Student: The target is a putative pterin-4-alpha-carbinolamine dehydratase from Neisseriaceae, with the sequence: MKLTELECRAGAPRLGAVELDDLLDALPEWALDGDAITREYRFADYYRTIAFVNALAWIAHQADHHPDLSVHYNRVVVRFGTHDAGGVTLNDLICAARCDALLEHAA

The starting minibinder is: DDDDDDVDVDIELDSEGNYIRITIRAPKDAPAAAVQEKVLEELEENKDEIPDEAGGFMKGPPFVIVFGPNKDDPNEFTIWFFRFPPQ

The predicted pose of the binder on its target:
Amino acid sequence: MKLTELECRAGAPRLGAVELDDLLDALPEWALDGDAITREYRFADYYRTIAFVNALAWIAHQADHHPDLSVHYNRVVVRFGTHDAGGVTLNDLICAARCDALLEHAA
Amino acid sequence: DDDDDDVDVDIELDSEGNYIRITIRAPKDAPAAAVQEKVLEELEENKDEIPDEAGGFMKGPPFVIVFGPNKDDPNEFTIWFFRFPPQ
């Protein structure tokens, strides 16, 4: 199953611990942190950092699912969680996978 | 097969150096990778005003405000990058 090929859905339920752990195998750079998952992305310069942030914002727009961001001149900390579900949902994992996929398309 | 080329990006640098405003206009289903590529192209085209070395304008902790689609134009998406005042 490729997470990037899935569609985000409103009302996605909180994932159980076993299923979440299995799915996080596909996202080795992401770590569970309380009721969310988080990753730090690093870039060579702020042009690439800004370009990534804009693409990430577009992913969030398309998915109607918004992360928390901490943006620095050469790094971004991204945090996905689903407050109304009380934890991590499939939507968080889909968006995380789509963000990771941007690294393969950086030209 | 060039639907990804419909991404238009506009970058405005505040004349007093307080923000960078990036406006994206694209079909709702535009690939995020196309947005990434276009923003990078526009930033490099404007590098004389926004130098990438040492973070230039964004040296120090930036404050990022992400606005969703413009309510009057759902294909328009604007992001503001503010910098905090110098210490």

Tutor: All the structures and binding outcomes we discuss come from a model, and none from measurement.

Student: What does Gly55→Pro do to the binder?

Tutor: It is predicted to strengthen binding. Gly55, in the binder's second helix, only grazes target Tyr46 and Tyr73. Proline packs against Tyr46, probably because its ring offers the aromatic side chain a nonpolar surface that glycine lacks. Nearby, binder Ala54 also reaches target Tyr46, and Met58 reaches target Tyr73. This variant becomes the parent.

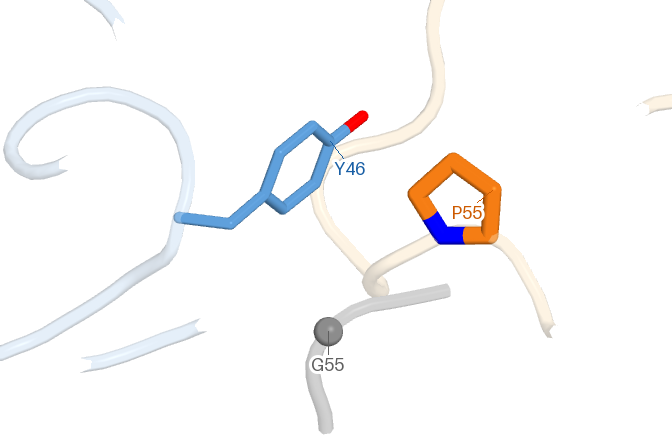
Gly55→Pro beside target Tyr46, with the old residue gray, the new one orange and the target blue. Here and below, any dashes link polar atoms that lie close in one sampled model; the text counts only contacts that most of the models share.

Student: And Asp4→Leu/Pro51→Asp/Met58→Phe/Phe77→Leu?

Tutor: Predicted binding is improved, so all four are carried forward. Phe58 lies against target Tyr46 and Tyr47, whereas methionine met Tyr46, Ile50 and Tyr73. Leu77, on a strand, keeps phenylalanine's contacts with target Ala57, Trp58 and His61. Asp51 loses proline's backbone hydrogen bond to target Tyr46, and position 4 has no lasting contact. Aromatic packing by Phe58 may help, but no single change can take the credit.

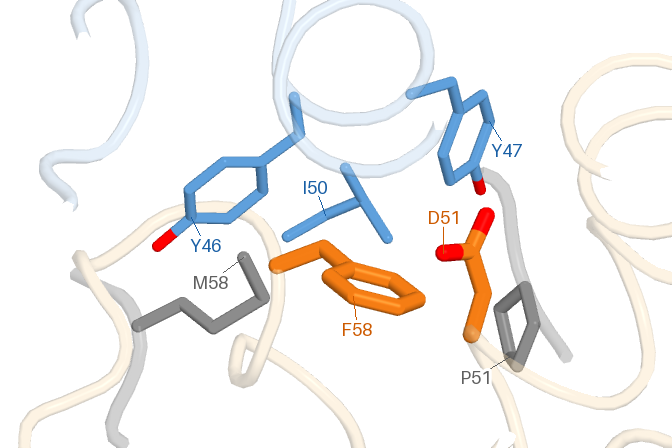
Met58→Phe and Pro51→Asp with target Tyr46, Tyr47 and Ile50.

Student: What about Ala54→Met/Gly68→Met?

Tutor: The calculation favors the pair, giving a new parent. Neither position holds a steady target contact before or after, so the effect may be indirect. Elsewhere, binder Asp51 gains a hydrogen bond to target Tyr46, while binder Phe63 and Phe67 settle against target Val71 and His66, respectively. Binder Phe58 leaves target Tyr47.

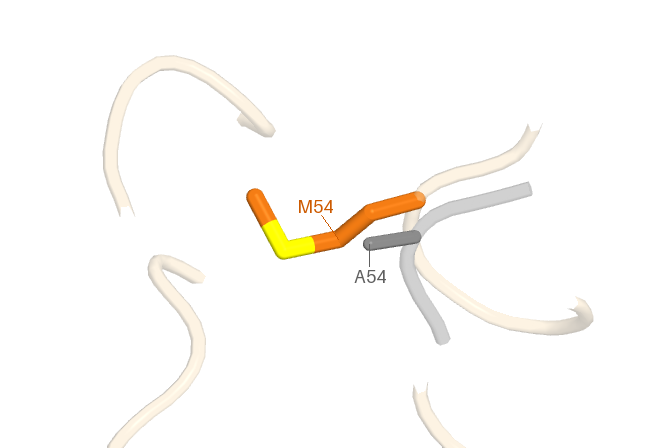
Ala54→Met, with no target residue near enough to draw.

Student: How does Phe57→Met/Arg83→Pro compare?

Tutor: Predicted binding is essentially unchanged, and the parent stays. Neither the helix position 57 nor the loop position 83 engages the target, with either side chain. Binder Ile50 and Asp51 pick up contacts with target Tyr47, to no evident benefit.

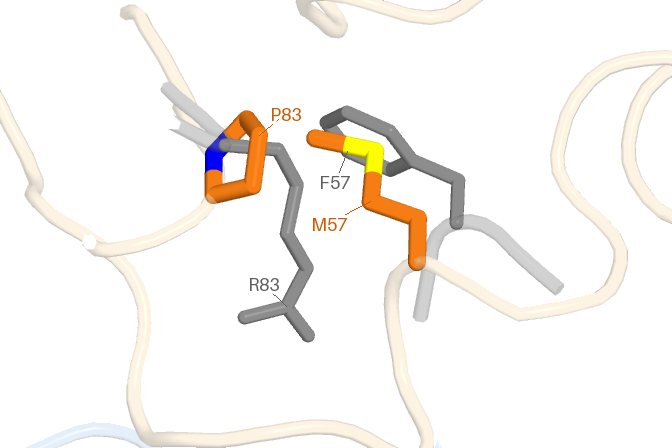
Phe57→Met and Arg83→Pro, with no target residue close enough to show.

Student: What happens with Gln36→Met?

Tutor: It is predicted to bind worse and is dropped. Gln36, early in the second helix, rests on target Ala51, Ala55 and Leu102. Methionine keeps these and adds target Phe52 and His105, while binder Ile24 loses target Asn54. A nonpolar side chain looks suited to this patch, so the contacts don't readily explain the result.

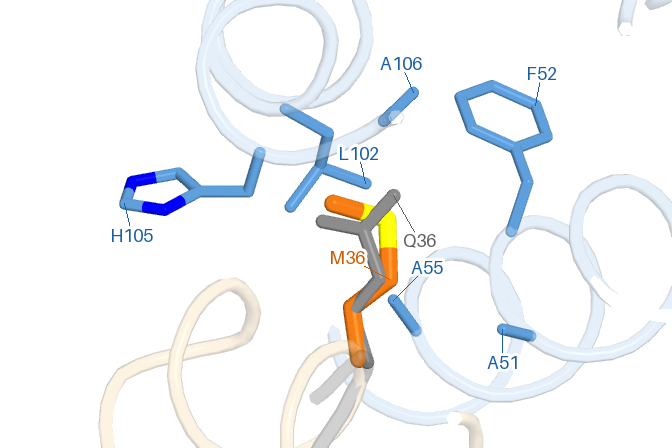
Gln36→Met among target Ala51, Phe52, Ala55, Leu102 and His105.

Student: And Phe67→Glu?

Tutor: That is predicted to weaken binding greatly. From the binder's third strand, Phe67 covers target Ala57, His66 and Leu69, and glutamate holds none of them. The backbone hydrogen bond between binder Phe63 and target Val71 also disappears. This largely nonpolar site probably has little to offer a carboxylate, which is costly to take out of water.

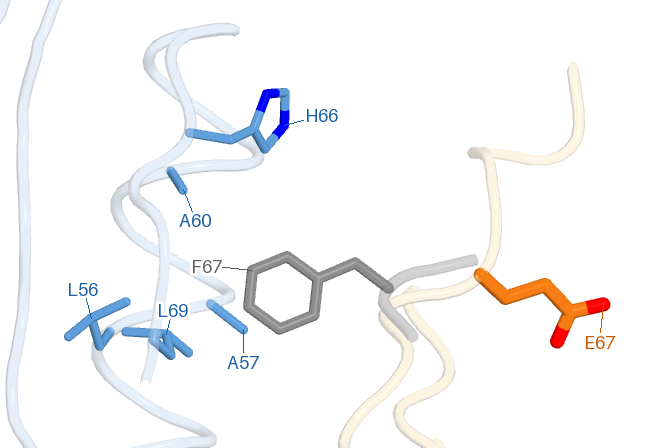
Phe67→Glu near target Leu56, Ala57, His66 and Leu69.

Student: What about Ile24→Leu/Glu44→Lys?

Tutor: Predicted binding is sharply reduced. Ile24, on the second strand, packs against target Asn54 and Trp58, but leucine only brushes Asn54. Glu44 forms a salt bridge with target Arg48, and lysine puts a positive charge beside that arginine instead. Both lost packing and repulsion are plausible causes, and this variant can't separate them.

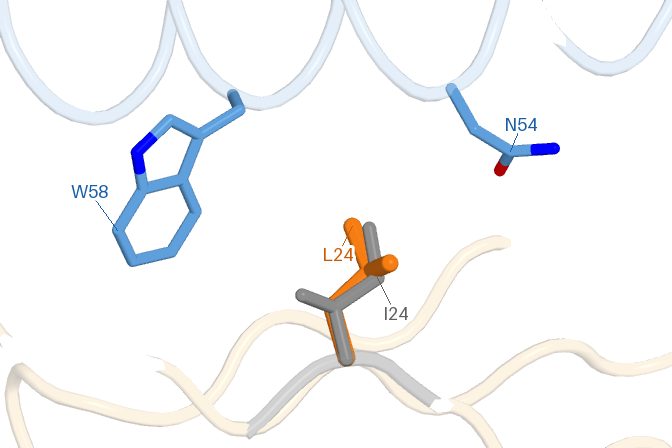
Ile24→Leu beside target Asn54 and Trp58.

Student: How does Ala33→Ser/Asn75→Asp fare?

Tutor: The calculation disfavors it. Ala33, near the start of the second helix, hardly reaches target Leu102, while serine sits against target His105. Loop position 75 skims target Trp58 with either side chain. The contacts give no clear cause, though serine generally supports a helix less well than alanine.

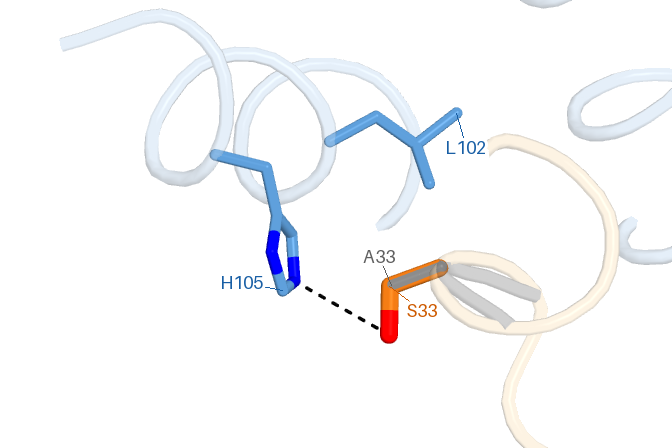
Ala33→Ser near target Leu102 and His105.

Student: And Ile24→Leu/Leu40→Gln/Lys59→Trp/Leu77→Tyr?

Tutor: Together they are predicted to be harmful. Leu24 again makes only glancing contact with the target. Leu40 packs on target Tyr47 and Arg48, and the more polar glutamine loosens that hold. Trp59 gains packing on target Tyr73, which lysine scarcely reached, and Tyr77 keeps leucine's partners. The losses at 24 and 40 may outweigh the gain, although neither is isolated.

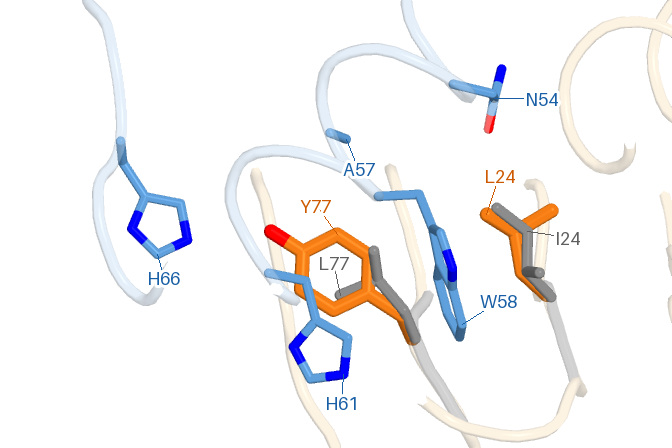
Leu77→Tyr and Ile24→Leu with target Asn54, Ala57, Trp58 and His61.

Student: What does Ile22→Leu/Glu44→Gln/Lys47→Gln/Phe58→Leu give?

Tutor: This variant is predicted to bind worse. Leu22 eases away from target Asn54, where isoleucine packed, and neutral Gln44 gives up the salt bridge to target Arg48. Gln47 still lies on target Tyr47 and adds a hydrogen bond to it. Leu58 keeps target Tyr46 but trades Ile50 for Tyr47. Any of these could contribute, and the new hydrogen bond evidently isn't enough to compensate.

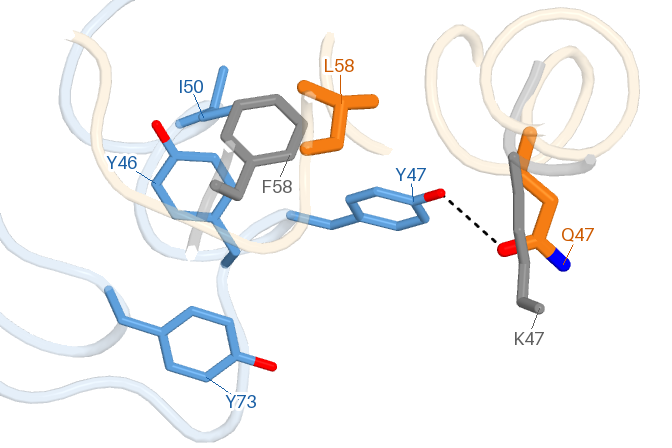
Phe58→Leu and Lys47→Gln with target Tyr46, Tyr47, Ile50 and Tyr73.

Student: And Ala30→Leu/Ala32→Phe/Lys59→His/Pro74→Tyr?

Tutor: It is strongly disfavored by the calculation, which can't place the binder reliably, so the new contacts are unknown. In the parent, Ala30 makes backbone hydrogen bonds to target Trp58 and Gln62, and Pro74 makes one to target His61. Ala32 nestles against target Ala55 and Ile59, and Lys59 is peripheral. Bulky replacements may not fit where the chains come so close, but that is only an inference.

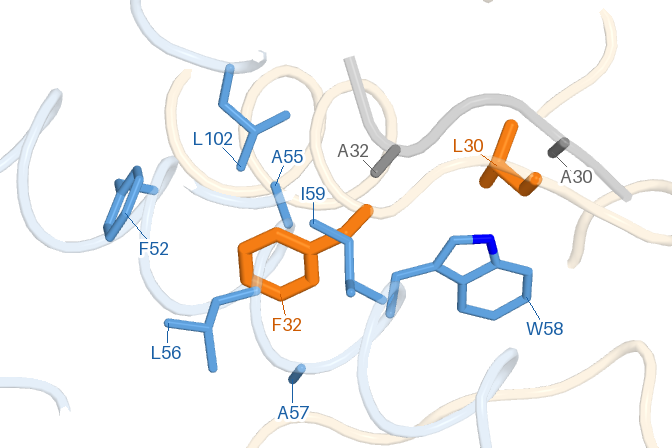
Ala32→Phe and Ala30→Leu laid onto the parent's pose, near target Ala55, Trp58 and Ile59.

Student: What about Gln36→Met/Ile65→Val?

Tutor: The pair is predicted to be harmless but no help, so the parent stays. Met36 keeps glutamine's partners and adds target Phe52 and Ala106. Val65, on the third strand, packs on target Val71 just as isoleucine does, and binder Phe67 gains target Leu56. Since Gln36→Met alone is disfavored, valine may offset it, though how is unclear.

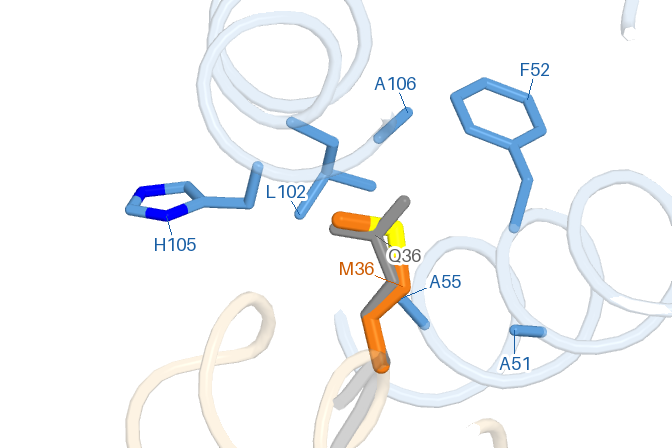
Gln36→Met with target Ala51, Phe52, Ala55, Leu102 and Ala106.

Student: How does Pro62→Tyr/Phe63→Glu do?

Tutor: Predicted binding is much reduced. In this binder loop, Pro62 rests on target His72, while Phe63 packs on target Ile50 and Val71 and forms a backbone hydrogen bond with Val71. Tyr62 loses His72, and Glu63 retains only the packing on Val71. The loop probably fits the target's strand less well without proline's rigidity and phenylalanine's nonpolar ring.

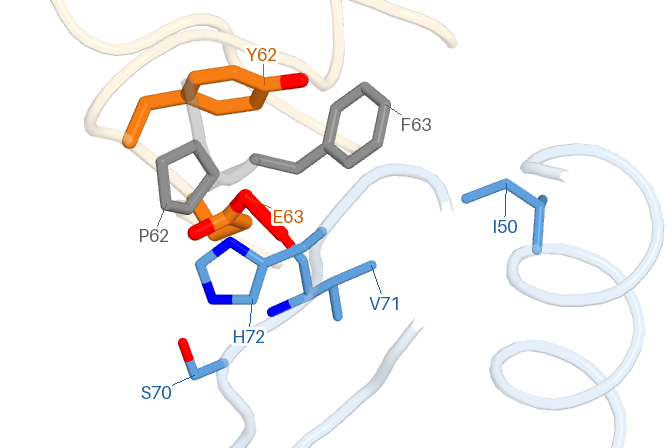
Phe63→Glu and Pro62→Tyr near target Ile50, Val71 and His72.

Student: And Lys47→Val?

Tutor: It is predicted to weaken binding. Both side chains pack against target Tyr47, so the contacts don't account for the difference. Valine branches close to the backbone and may suit this spot in the helix less well than the long, flexible lysine.

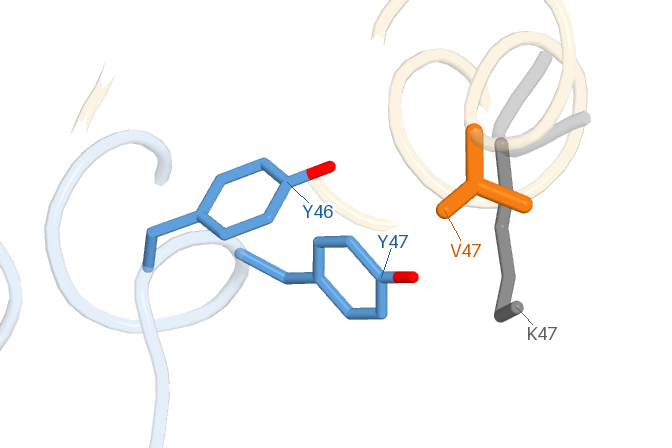
Lys47→Val beside target Tyr46 and Tyr47.

Student: What about Glu45→Ala/Ile50→Val?

Tutor: This variant is predicted to bind better and becomes the parent. Position 45 stays out of contact, but Val50 packs on target Tyr46 and Tyr47, where isoleucine had no steady hold. Binder Asp51 now packs on and hydrogen-bonds to target Tyr47, and binder Met54 reaches target Tyr46. In exchange, binder Lys47 loosens from target Tyr47, and binder Pro62 and Phe63 lose contacts with the target's strand. The helix may sit more snugly on the tyrosines, through either change or both.

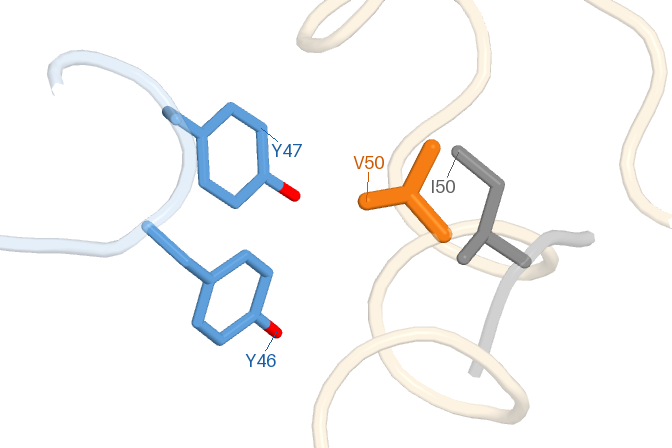
Ile50→Val beside target Tyr46 and Tyr47.

Student: What does Phe67→Leu do?

Tutor: Predicted binding is reduced. In this parent Phe67 spans target Leu56, Ala57 and Leu69, whereas leucine reaches only Ala57. Binder Val50 and Asp51 also lose their packing on target Tyr47. Taken with the glutamate result, this suggests the site needs a side chain that is large as well as nonpolar.

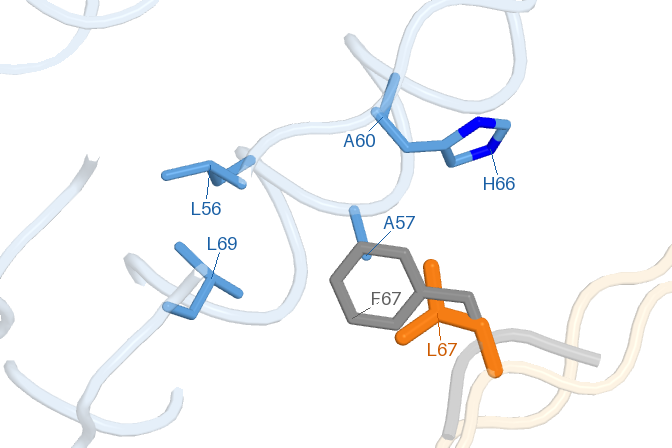
Phe67→Leu near target Leu56, Ala57 and Leu69.

Student: And Ala33→Ser/Lys47→Ala?

Tutor: It is predicted to bind far worse. Ser33 touches target His105 as alanine does, and Ala47 packs on target Tyr47, which lysine now only skims. However, binder Val50 loses both target Tyr46 and Tyr47, and binder Asp51 loses its hydrogen bond to Tyr47. The helix may have shifted, but neither change can be singled out.

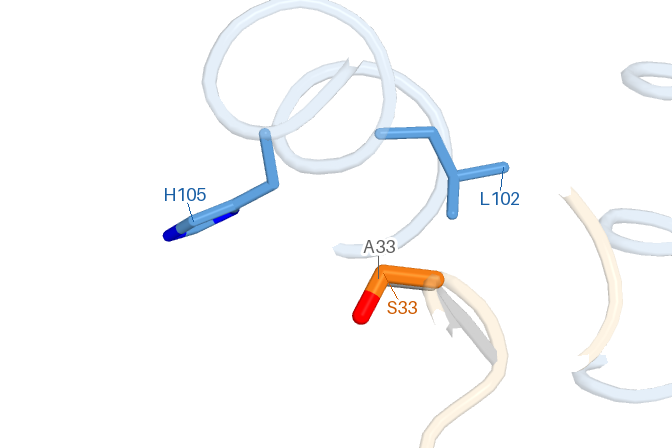
Ala33→Ser near target Leu102 and His105.

Student: How about Val39→Leu/Phe58→Ser?

Tutor: The pair is predicted to be very harmful. Leu39 keeps valine's contacts with target Ala51 and Asn54 and adds Ile50. Phe58 bridges target Tyr46, Ile50, His72 and Tyr73, but little serine retains only the tyrosines, and binder Met54 also leaves target Tyr46. Losing the ring is a plausible cause, though crowding by Leu39 can't be excluded.

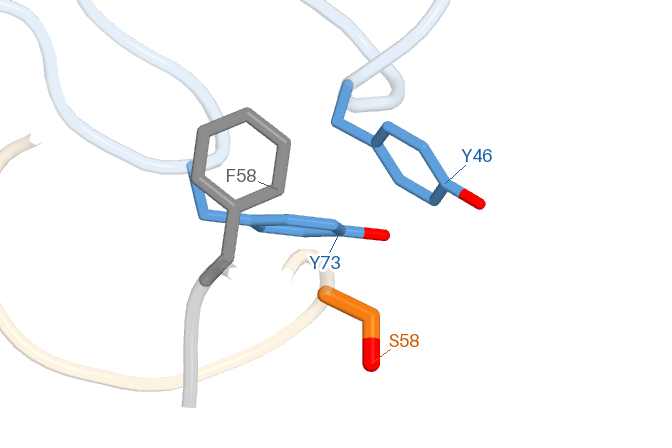
Phe58→Ser with target Tyr46 and Tyr73.

Student: Which design is best overall?

Tutor: The one carrying Asp4→Leu/Glu45→Ala/Ile50→Val/Pro51→Asp/Ala54→Met/Gly55→Pro/Met58→Phe/Gly68→Met/Phe77→Leu. It is predicted to bind far better than the start, with a confidently modelled interface. Its sequence is: DDDLDDVDVDIELDSEGNYIRITIRAPKDAPAAAVQEKVLEELEANKDEVDDEMPGFFKGPPFVIVFMPNKDDPNELTIWFFRFPPQ

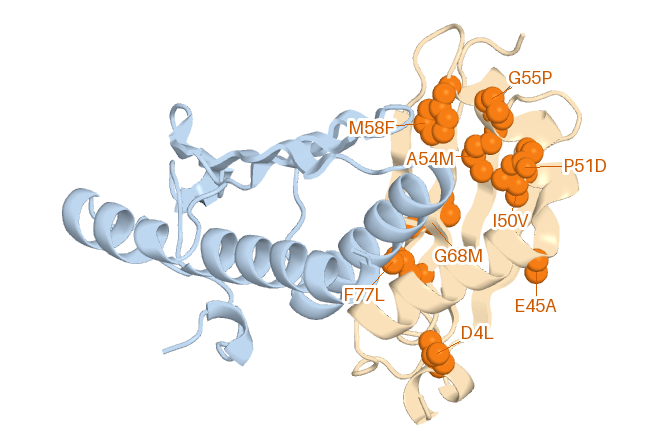
The whole final complex, with the target pale blue, the binder pale orange and side chains that differ from the start as orange spheres.

Student: So what does this target want from a binder?

Tutor: The predictions favor broad, mostly nonpolar coverage of the target helix from Tyr46 to Gln62. At the Tyr46 and Tyr47 end, they favor binder Val50, Met54, Pro55 and Phe58 for packing, with Asp51 supplying hydrogen bonds. Of these, only proline's benefit is shown on its own. Binder Val39, Leu40 and Leu43 continue the nonpolar face, and Gln36 meets target Ala51, Ala55 and Leu102.

On the binder's strands, they favor a large aromatic side chain at 67, against target Leu56, Ala57 and Leu69, and keeping isoleucines at 22 and 24, by target Asn54 and Trp58. Binder Leu77, Ile79 and Phe81 complete that surface.

They argue against glutamate or leucine at binder position 67 and valine at 47, and methionine at 36 brings no gain. Less certainly, because the changes come in combination, they argue against bulk at 30 and 32, serine at 33 or 58, replacing Pro62 and Phe63, and a positive charge at 44, beside target Arg48.